User: The target is a cupin type-1 domain-containing protein from Roseobacteraceae. Its site is all loops, with prolines, threonines and a tryptophan among acidic side chains. How does a nanobody grip such a mixture of nonpolar surface, backbone and charge?

Target: MTFFKTITLITVLSMPSFALAEVSKLTLSEMPLNQTPIDGVSSAMMSGSMGTEGVFGANAVMEGGSVFPPHSHPDARMSLVIEGTMYLGVGTSVDPDAEQVFKAGTVALTPAGVPHWMAARDGDVRILEIGTGPTTTDWTED

Starting nanobody: QVQLVESGGGLVQAGGSLRLSCAASGSIPRINSAGWYRQAPGKQRELVAAIILTGRKNYADSVKGRFTLSRDNAKNTVYLQMNSLKPEDTAVYYCNVQDIDQYWGQGTQVTVSS

Here is the predicted structure of the unmutated complex.
Amino acid sequence: MTFFKTITLITVLSMPSFALAEVSKLTLSEMPLNQTPIDGVSSAMMSGSMGTEGVFGANAVMEGGSVFPPHSHPDARMSLVIEGTMYLGVGTSVDPDAEQVFKAGTVALTPAGVPHWMAARDGDVRILEIGTGPTTTDWTED
Amino acid sequence: QVQLVESGGGLVQAGGSLRLSCAASGSIPRINSAGWYRQAPGKQRELVAAIILTGRKNYADSVKGRFTLSRDNAKNTVYLQMNSLKPEDTAVYYCNVQDIDQYWGQGTQVTVSS
């Protein structure tokens, strides 16, 4: 008893694709950074703008021993640790004993309006900051 | 829309003093940070002094003890008192003010002769 199976080839219609934009490449460690008003903290915009509507990304480096003081933003913020270890606390006064530890590859998700601080207590830290504009840094330190 | 007007630059002998002023014109609802940067020929722009809304100040190590940043909120003005000036302080000094966006002055030349 022998059954022959007929295999039907499905003709795949290919449609031309139109590239609407060129893909860009950025190497975060090679970006020029600008000193911020906070000692040991430098940053530059990777994408977008903090002053306009839309998603932005900023490349930030904190030198070991630096502390970015308590502050909040009107946007929910993602802080992705690219290199090193970020220490982050919630509140309006720096308290090292209340900090959470974020190693490279982790993300801090900070809700809009929540006062928080960051510290580089174990060498230099590179952080990718992602949020939505328009936004600002509202200093909240007591 | 907002303009920063810098004044107080010039030529001074080493050991002398200058006072820079930066007055904001127009309406800035909230000055979140303000300060001074400088750029010498062939060098990258560097922070000299900054103050944030809470009153926390930051000074470059090269100017600590010689330069004093202050602000007058009623006049929307930031001052940089520069004492014991050195030839190495020769640069264009830029005022910077931030709220949502950053605003920059056009710069004022400071030249310290030996």

Expert: It has to cover nonpolar patches while giving any polar group it buries a partner to replace water. All structures and binding effects here are computed, not measured. Numbering runs sequentially along each chain, without an antibody scheme.

User: Binder Arg56, in CDR2, rests on target Pro69 and forms a salt bridge with target Glu141. What does Arg56 to Lys do?

Expert: Predicted affinity decreases, and no reliable pose emerges. Lysine keeps the charge, but its shorter reach and single amino group may serve Glu141 less well.

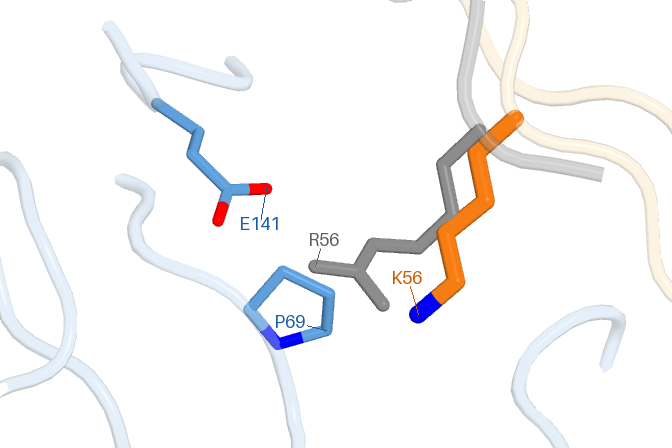
Arg56 to Lys near target Pro69 and Glu141, with the old side chain gray, the new one orange and target residues blue. In every panel, a dashed line is a polar contact in that particular model; only those that persist from model to model count as bonds in the text.

User: In CDR1, binder Asn32 hydrogen-bonds to the backbone of target Thr137. What about Asn32 to Phe together with Arg56 to Lys?

Expert: The pair underperforms in silico, with an uncertain pose. Phenylalanine's side chain cannot make that bond, but the lysine is unfavorable alone, so the ring's share is unknown.

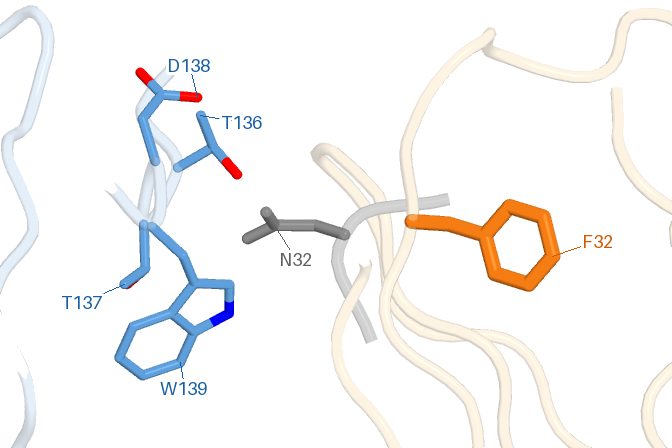
Asn32 to Phe, laid onto the earlier pose, near target Thr136, Thr137, Asp138 and Trp139.

User: And Arg56 to Phe, putting a ring where the binder meets target Pro69 and Glu141?

Expert: Predicted binding is weaker, again without a dependable pose. A ring could cover proline, but it offers Glu141 no charge, which is the likely cost.

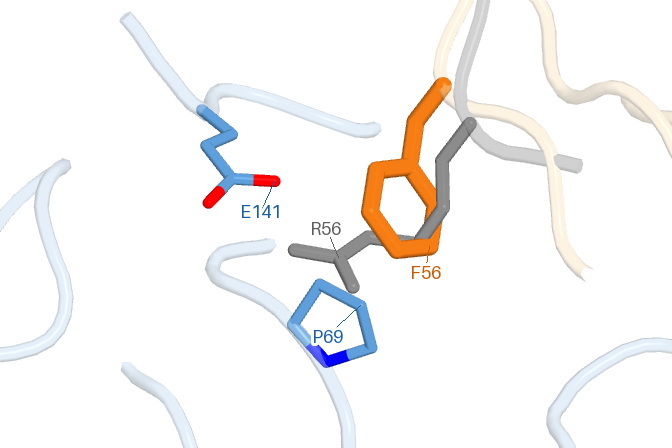
Arg56 to Phe near target Pro69 and Glu141.

User: Binder Ser33, in CDR1, lies against target Pro37. How does Ser33 to Gly fare?

Expert: It is predicted to diminish binding, and the placement becomes uncertain. Glycine probably removes a small contact with the proline and loosens the loop.

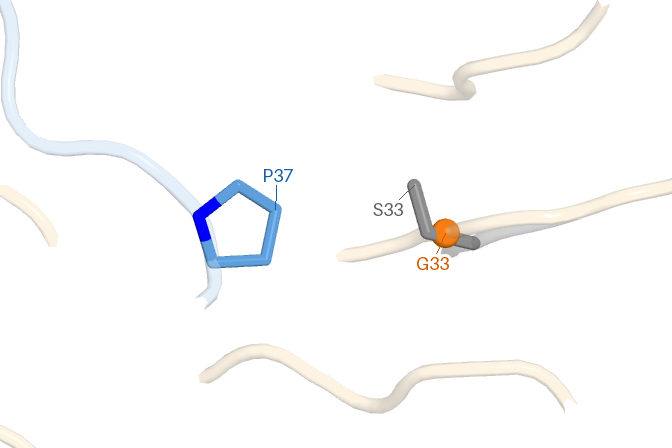
Ser33 to Gly beside target Pro37.

User: Take Ser33 to Thr at that same contact, with Asp99 to Tyr in CDR3. The backbone of binder Asp99 hydrogen-bonds to target Thr136.

Expert: This design underperforms in silico and yields no trustworthy pose. Either larger side chain might crowd the interface, but their effects cannot be separated.

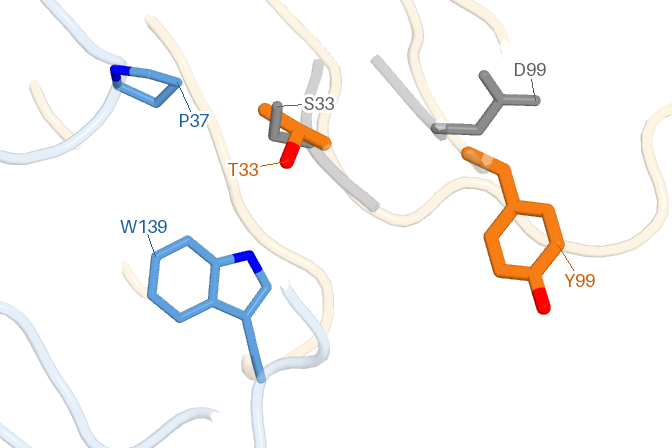
Ser33 to Thr and Asp99 to Tyr, with target Pro37 and Trp139.

User: What about Asn32 to Glu, where the binder bonds to the backbone of target Thr137?

Expert: Predicted affinity decreases, with no clear pose. Glutamate cannot donate a side-chain hydrogen bond and brings negative charge near target Asp138; either could be responsible. The starting nanobody remains the best design so far.

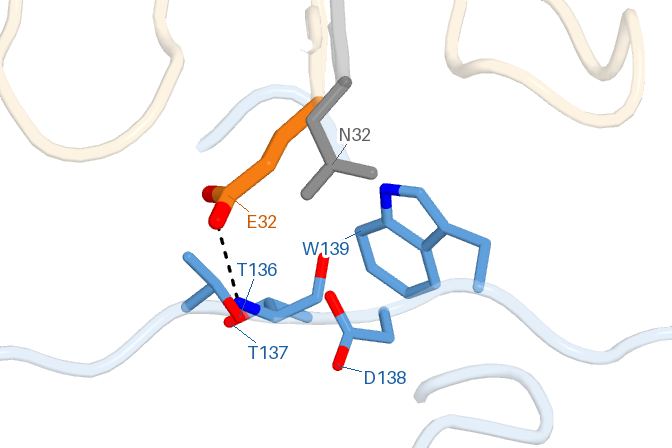
Asn32 to Glu near target Thr136, Thr137, Asp138 and Trp139.

User: Binder Pro29, in CDR1, has no consistent contact with the target. What happens with Pro29 to His?

Expert: Predicted binding is much stronger, making this the best design so far. Histidine has no consistent contact either, so contacts do not explain the gain. Removing proline's backbone constraint may let CDR1 settle more favorably.

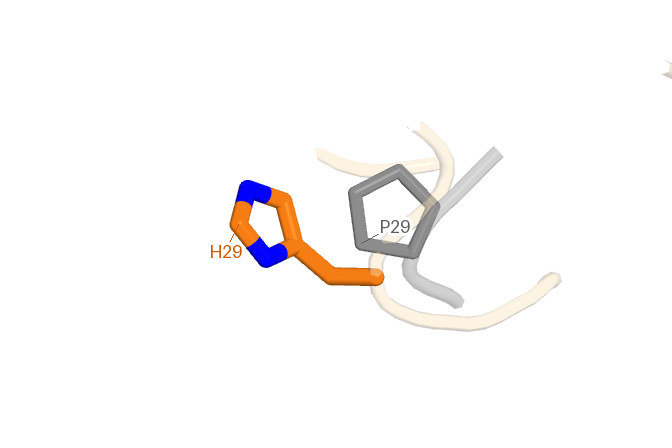
Pro29 to His, with no target residue close enough to draw.

User: With His29 in place, what about Gln98 to Glu? This binder CDR3 residue only grazes target Thr136.

Expert: It outperforms the best design so far in silico and is carried forward. Glu98 makes no lasting target contact, and the backbone bond from binder Asp99 to Thr136 disappears. The contacts leave this improvement unexplained.

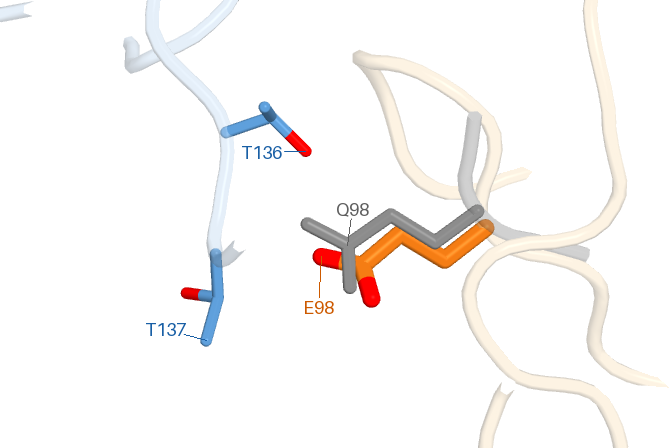
Gln98 to Glu near target Thr136 and Thr137.

User: Binder Arg30, in CDR1, forms a salt bridge with target Asp138, as Arg56 does with Glu141. What about Arg30 to Tyr plus Arg56 to Tyr?

Expert: Predicted affinity decreases sharply. Tyr30 has no stable contact, while Tyr56 lies against target Ile38 and hydrogen-bonds to the backbone of target Asp39. The pose moves, and binder Ser33 leaves target Pro37. Losing both salt bridges plausibly outweighs the new contacts, though neither mutation is isolated.

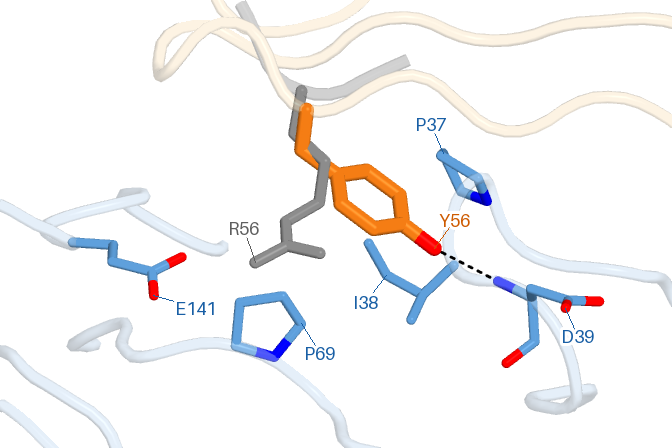
Arg56 to Tyr among target Pro37, Ile38, Asp39, Pro69 and Glu141.

User: How does Arg56 to Lys behave now that the binder carries His29 and Glu98? The arginine still meets target Pro69 and Glu141.

Expert: Predicted binding is much weaker. This time the pose is interpretable: lysine keeps the Pro69 contact but loses the salt bridge. That suggests positive charge is insufficient without arginine's reach and geometry.

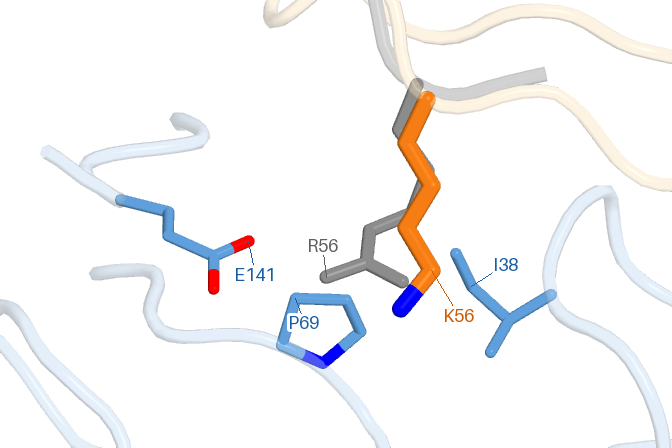
Arg56 to Lys near target Ile38, Pro69 and Glu141.

User: What about Asn32 to Ser, shortening the binder side chain that bonds to target Thr137?

Expert: Predicted affinity is essentially unchanged, so Asn32 stays. Serine keeps the bond to the Thr137 backbone and adds hydrogen bonds to target Trp139, one through its own backbone. A small, neutral polar residue seems to suit this spot, although extra bonds need not bring a net gain.

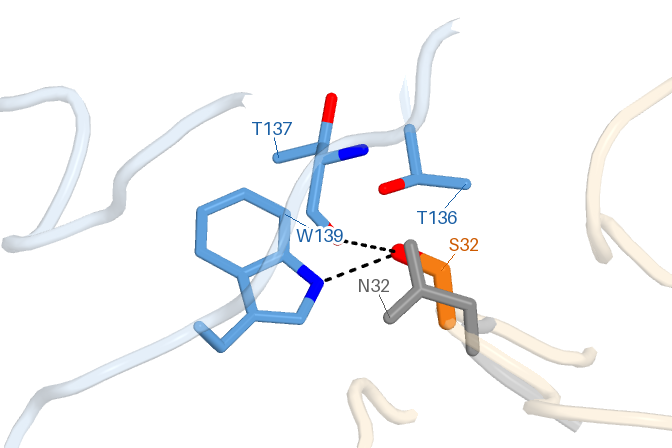
Asn32 to Ser near target Thr136, Thr137 and Trp139.

User: Binder Ala50, in CDR2, sits against target Pro37. What does Ala50 to Phe do?

Expert: It is predicted to diminish binding greatly, leaving no credible pose. Where a methyl group already reaches the proline, there is probably no room for a ring.

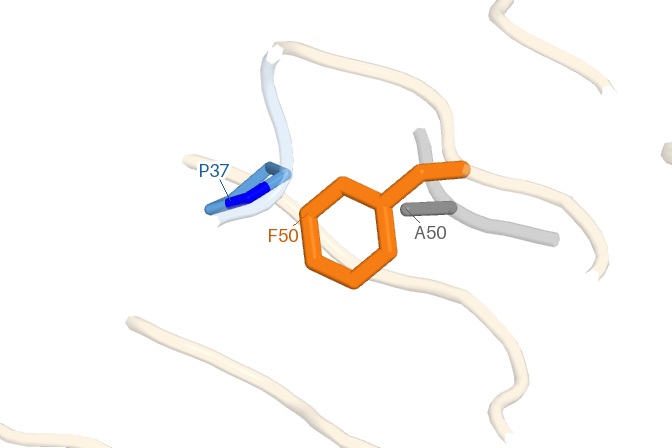
Ala50 to Phe beside target Pro37.

User: Also in CDR2, binder Ile52 contacts target Ile38 and Trp139, while Leu53 just brushes Trp139. What about Ile52 to Met with Leu53 to Ile?

Expert: The combination underperforms by a wide margin in silico, and its pose is unresolved. Flexible methionine may fit less snugly, or branching at 53 may disturb the loop; either could contribute.

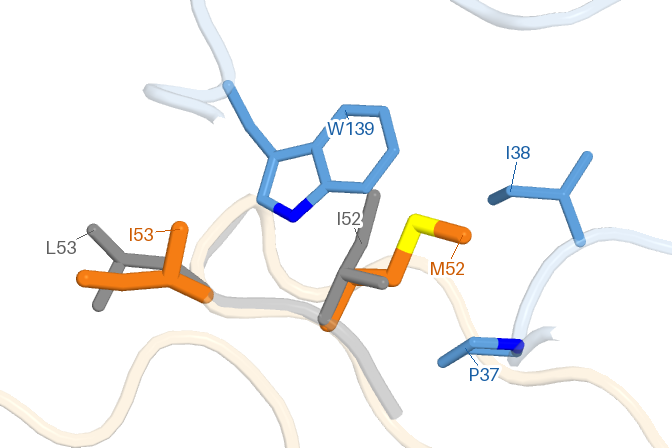
Ile52 to Met and Leu53 to Ile, laid onto the earlier pose, near target Pro37, Ile38 and Trp139.

User: And Ile52 to Leu alone, against the same target Ile38 and Trp139?

Expert: Predicted affinity decreases. Leucine retains both contacts, but its surroundings adjust. Binder Leu47 gains contact with target Pro37, binder Asn58 shifts its packing from target Asp39 to Ile38, and binder Asp61 comes near the like-charged Asp39. Isoleucine's shape may hold a better alignment and avoid that repulsion.

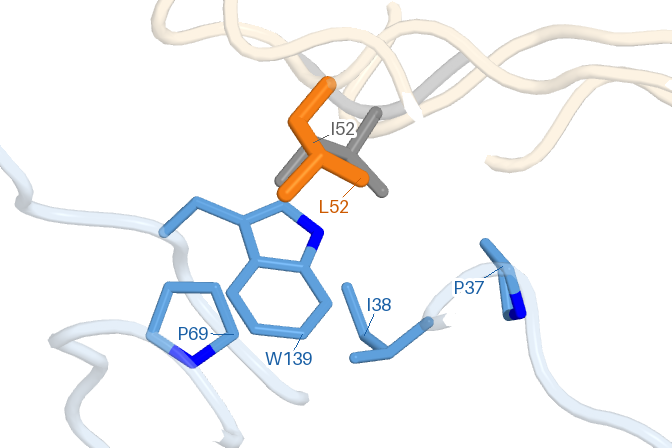
Ile52 to Leu among target Pro37, Ile38, Pro69 and Trp139.

User: Binder Asp99 now makes only glancing contact with target Thr136. How does Asp99 to Asn fare?

Expert: Predicted binding is weaker, even though Asn99 regains the backbone hydrogen bond to Thr136 and binder Asn32 also bonds to that threonine. The contacts do not account for the decline.

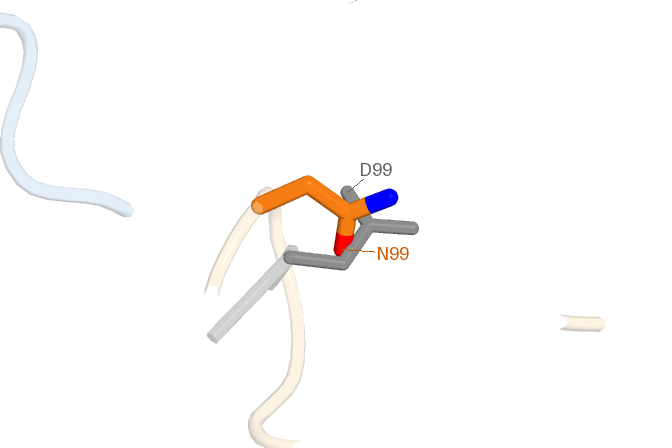
Asp99 to Asn, with no target residue close enough to draw.

User: What about Ser33 to Ala with Leu53 to Ser? In the binder, the first lies against target Pro37 and the second skims target Trp139.

Expert: Together they are predicted to boost binding, and both join the best design so far. The contacts stay much the same. Alanine may suit the nonpolar proline better, and serine may suit a largely exposed position, but neither can be credited alone.

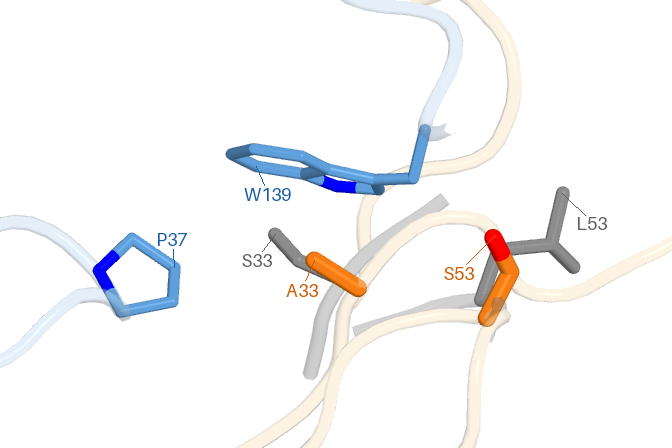
Ser33 to Ala and Leu53 to Ser, with target Pro37 and Trp139.

User: Binder Thr54, in CDR2, leans on target Trp139. What does Thr54 to Tyr do?

Expert: Predicted affinity decreases steeply, and no convincing pose remains. Aromatic rings can stack, but tyrosine is probably too bulky for the space threonine occupies.

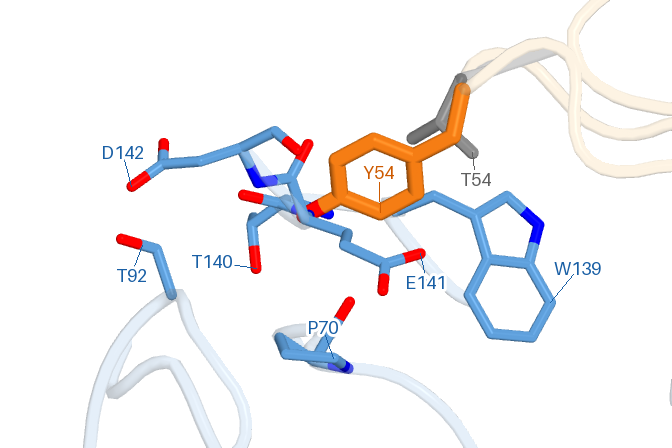
Thr54 to Tyr, laid onto the earlier pose, near target Pro70, Trp139, Thr140, Glu141 and Asp142.

User: Binder Asp101, in CDR3, lightly touches target Gly51. What about Asp101 to Gly?

Expert: This design outperforms the best design so far in silico and replaces it. Gly101 forms a backbone-to-backbone hydrogen bond with target Thr135. Binder Asn32 now also presses against target Thr137 and bonds to Asp138, while binder Glu98 reaches target Pro37. Glycine's flexibility and the removal of a charged side chain may let CDR3 approach more closely.

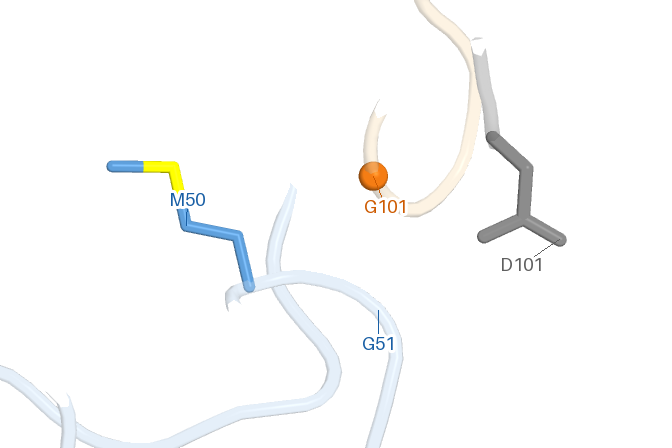
Asp101 to Gly near target Met50 and Gly51.

User: Which design is best overall?

Expert: The one combining Pro29 to His, Ser33 to Ala, Leu53 to Ser, Gln98 to Glu and Asp101 to Gly. Its predicted binding is much stronger than the starting nanobody's, and its interface is modelled with confidence.

Final nanobody: QVQLVESGGGLVQAGGSLRLSCAASGSIHRINAAGWYRQAPGKQRELVAAIISTGRKNYADSVKGRFTLSRDNAKNTVYLQMNSLKPEDTAVYYCNVEDIGQYWGQGTQVTVSS

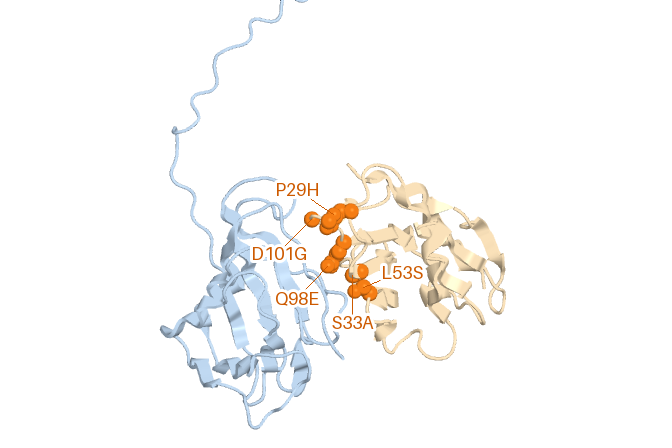
The whole final complex, with the target pale blue, the binder pale orange and side chains that differ from the start as orange spheres.

User: So what does this target want from a binder?

Expert: The predictions favor small side chains around target Pro37, with alanine at binder positions 33 and 50. Target Trp139 is best met by binder Thr54 and Ile52, which also covers target Ile38. Arginine is preferred at binder position 56, spanning target Pro69 and Glu141. Binder Arg30's salt bridge, by contrast, is not among the final contacts.

Target backbone supplies much of the polar grip. Binder position 32 favors asparagine or serine for bonding to Thr137, and binder Gly101 pairs with Thr135. Binder Tyr37 and Leu47 hold target Gln35, Asn58 bonds to the Pro37 backbone, and Ile100 covers target Gly51, Pro134 and Thr136, though these four binder positions are untested. His29, Glu98 and Asp99 are also favored in the binder, for reasons the contacts do not settle.

In the binder, the predictions argue against aromatic bulk at 50 or 54, glycine at 33, glutamate at 32, and even conservative replacements of Ile52 or Arg56. They favor a close fit to these loops over larger side chains or extra hydrogen bonds alone.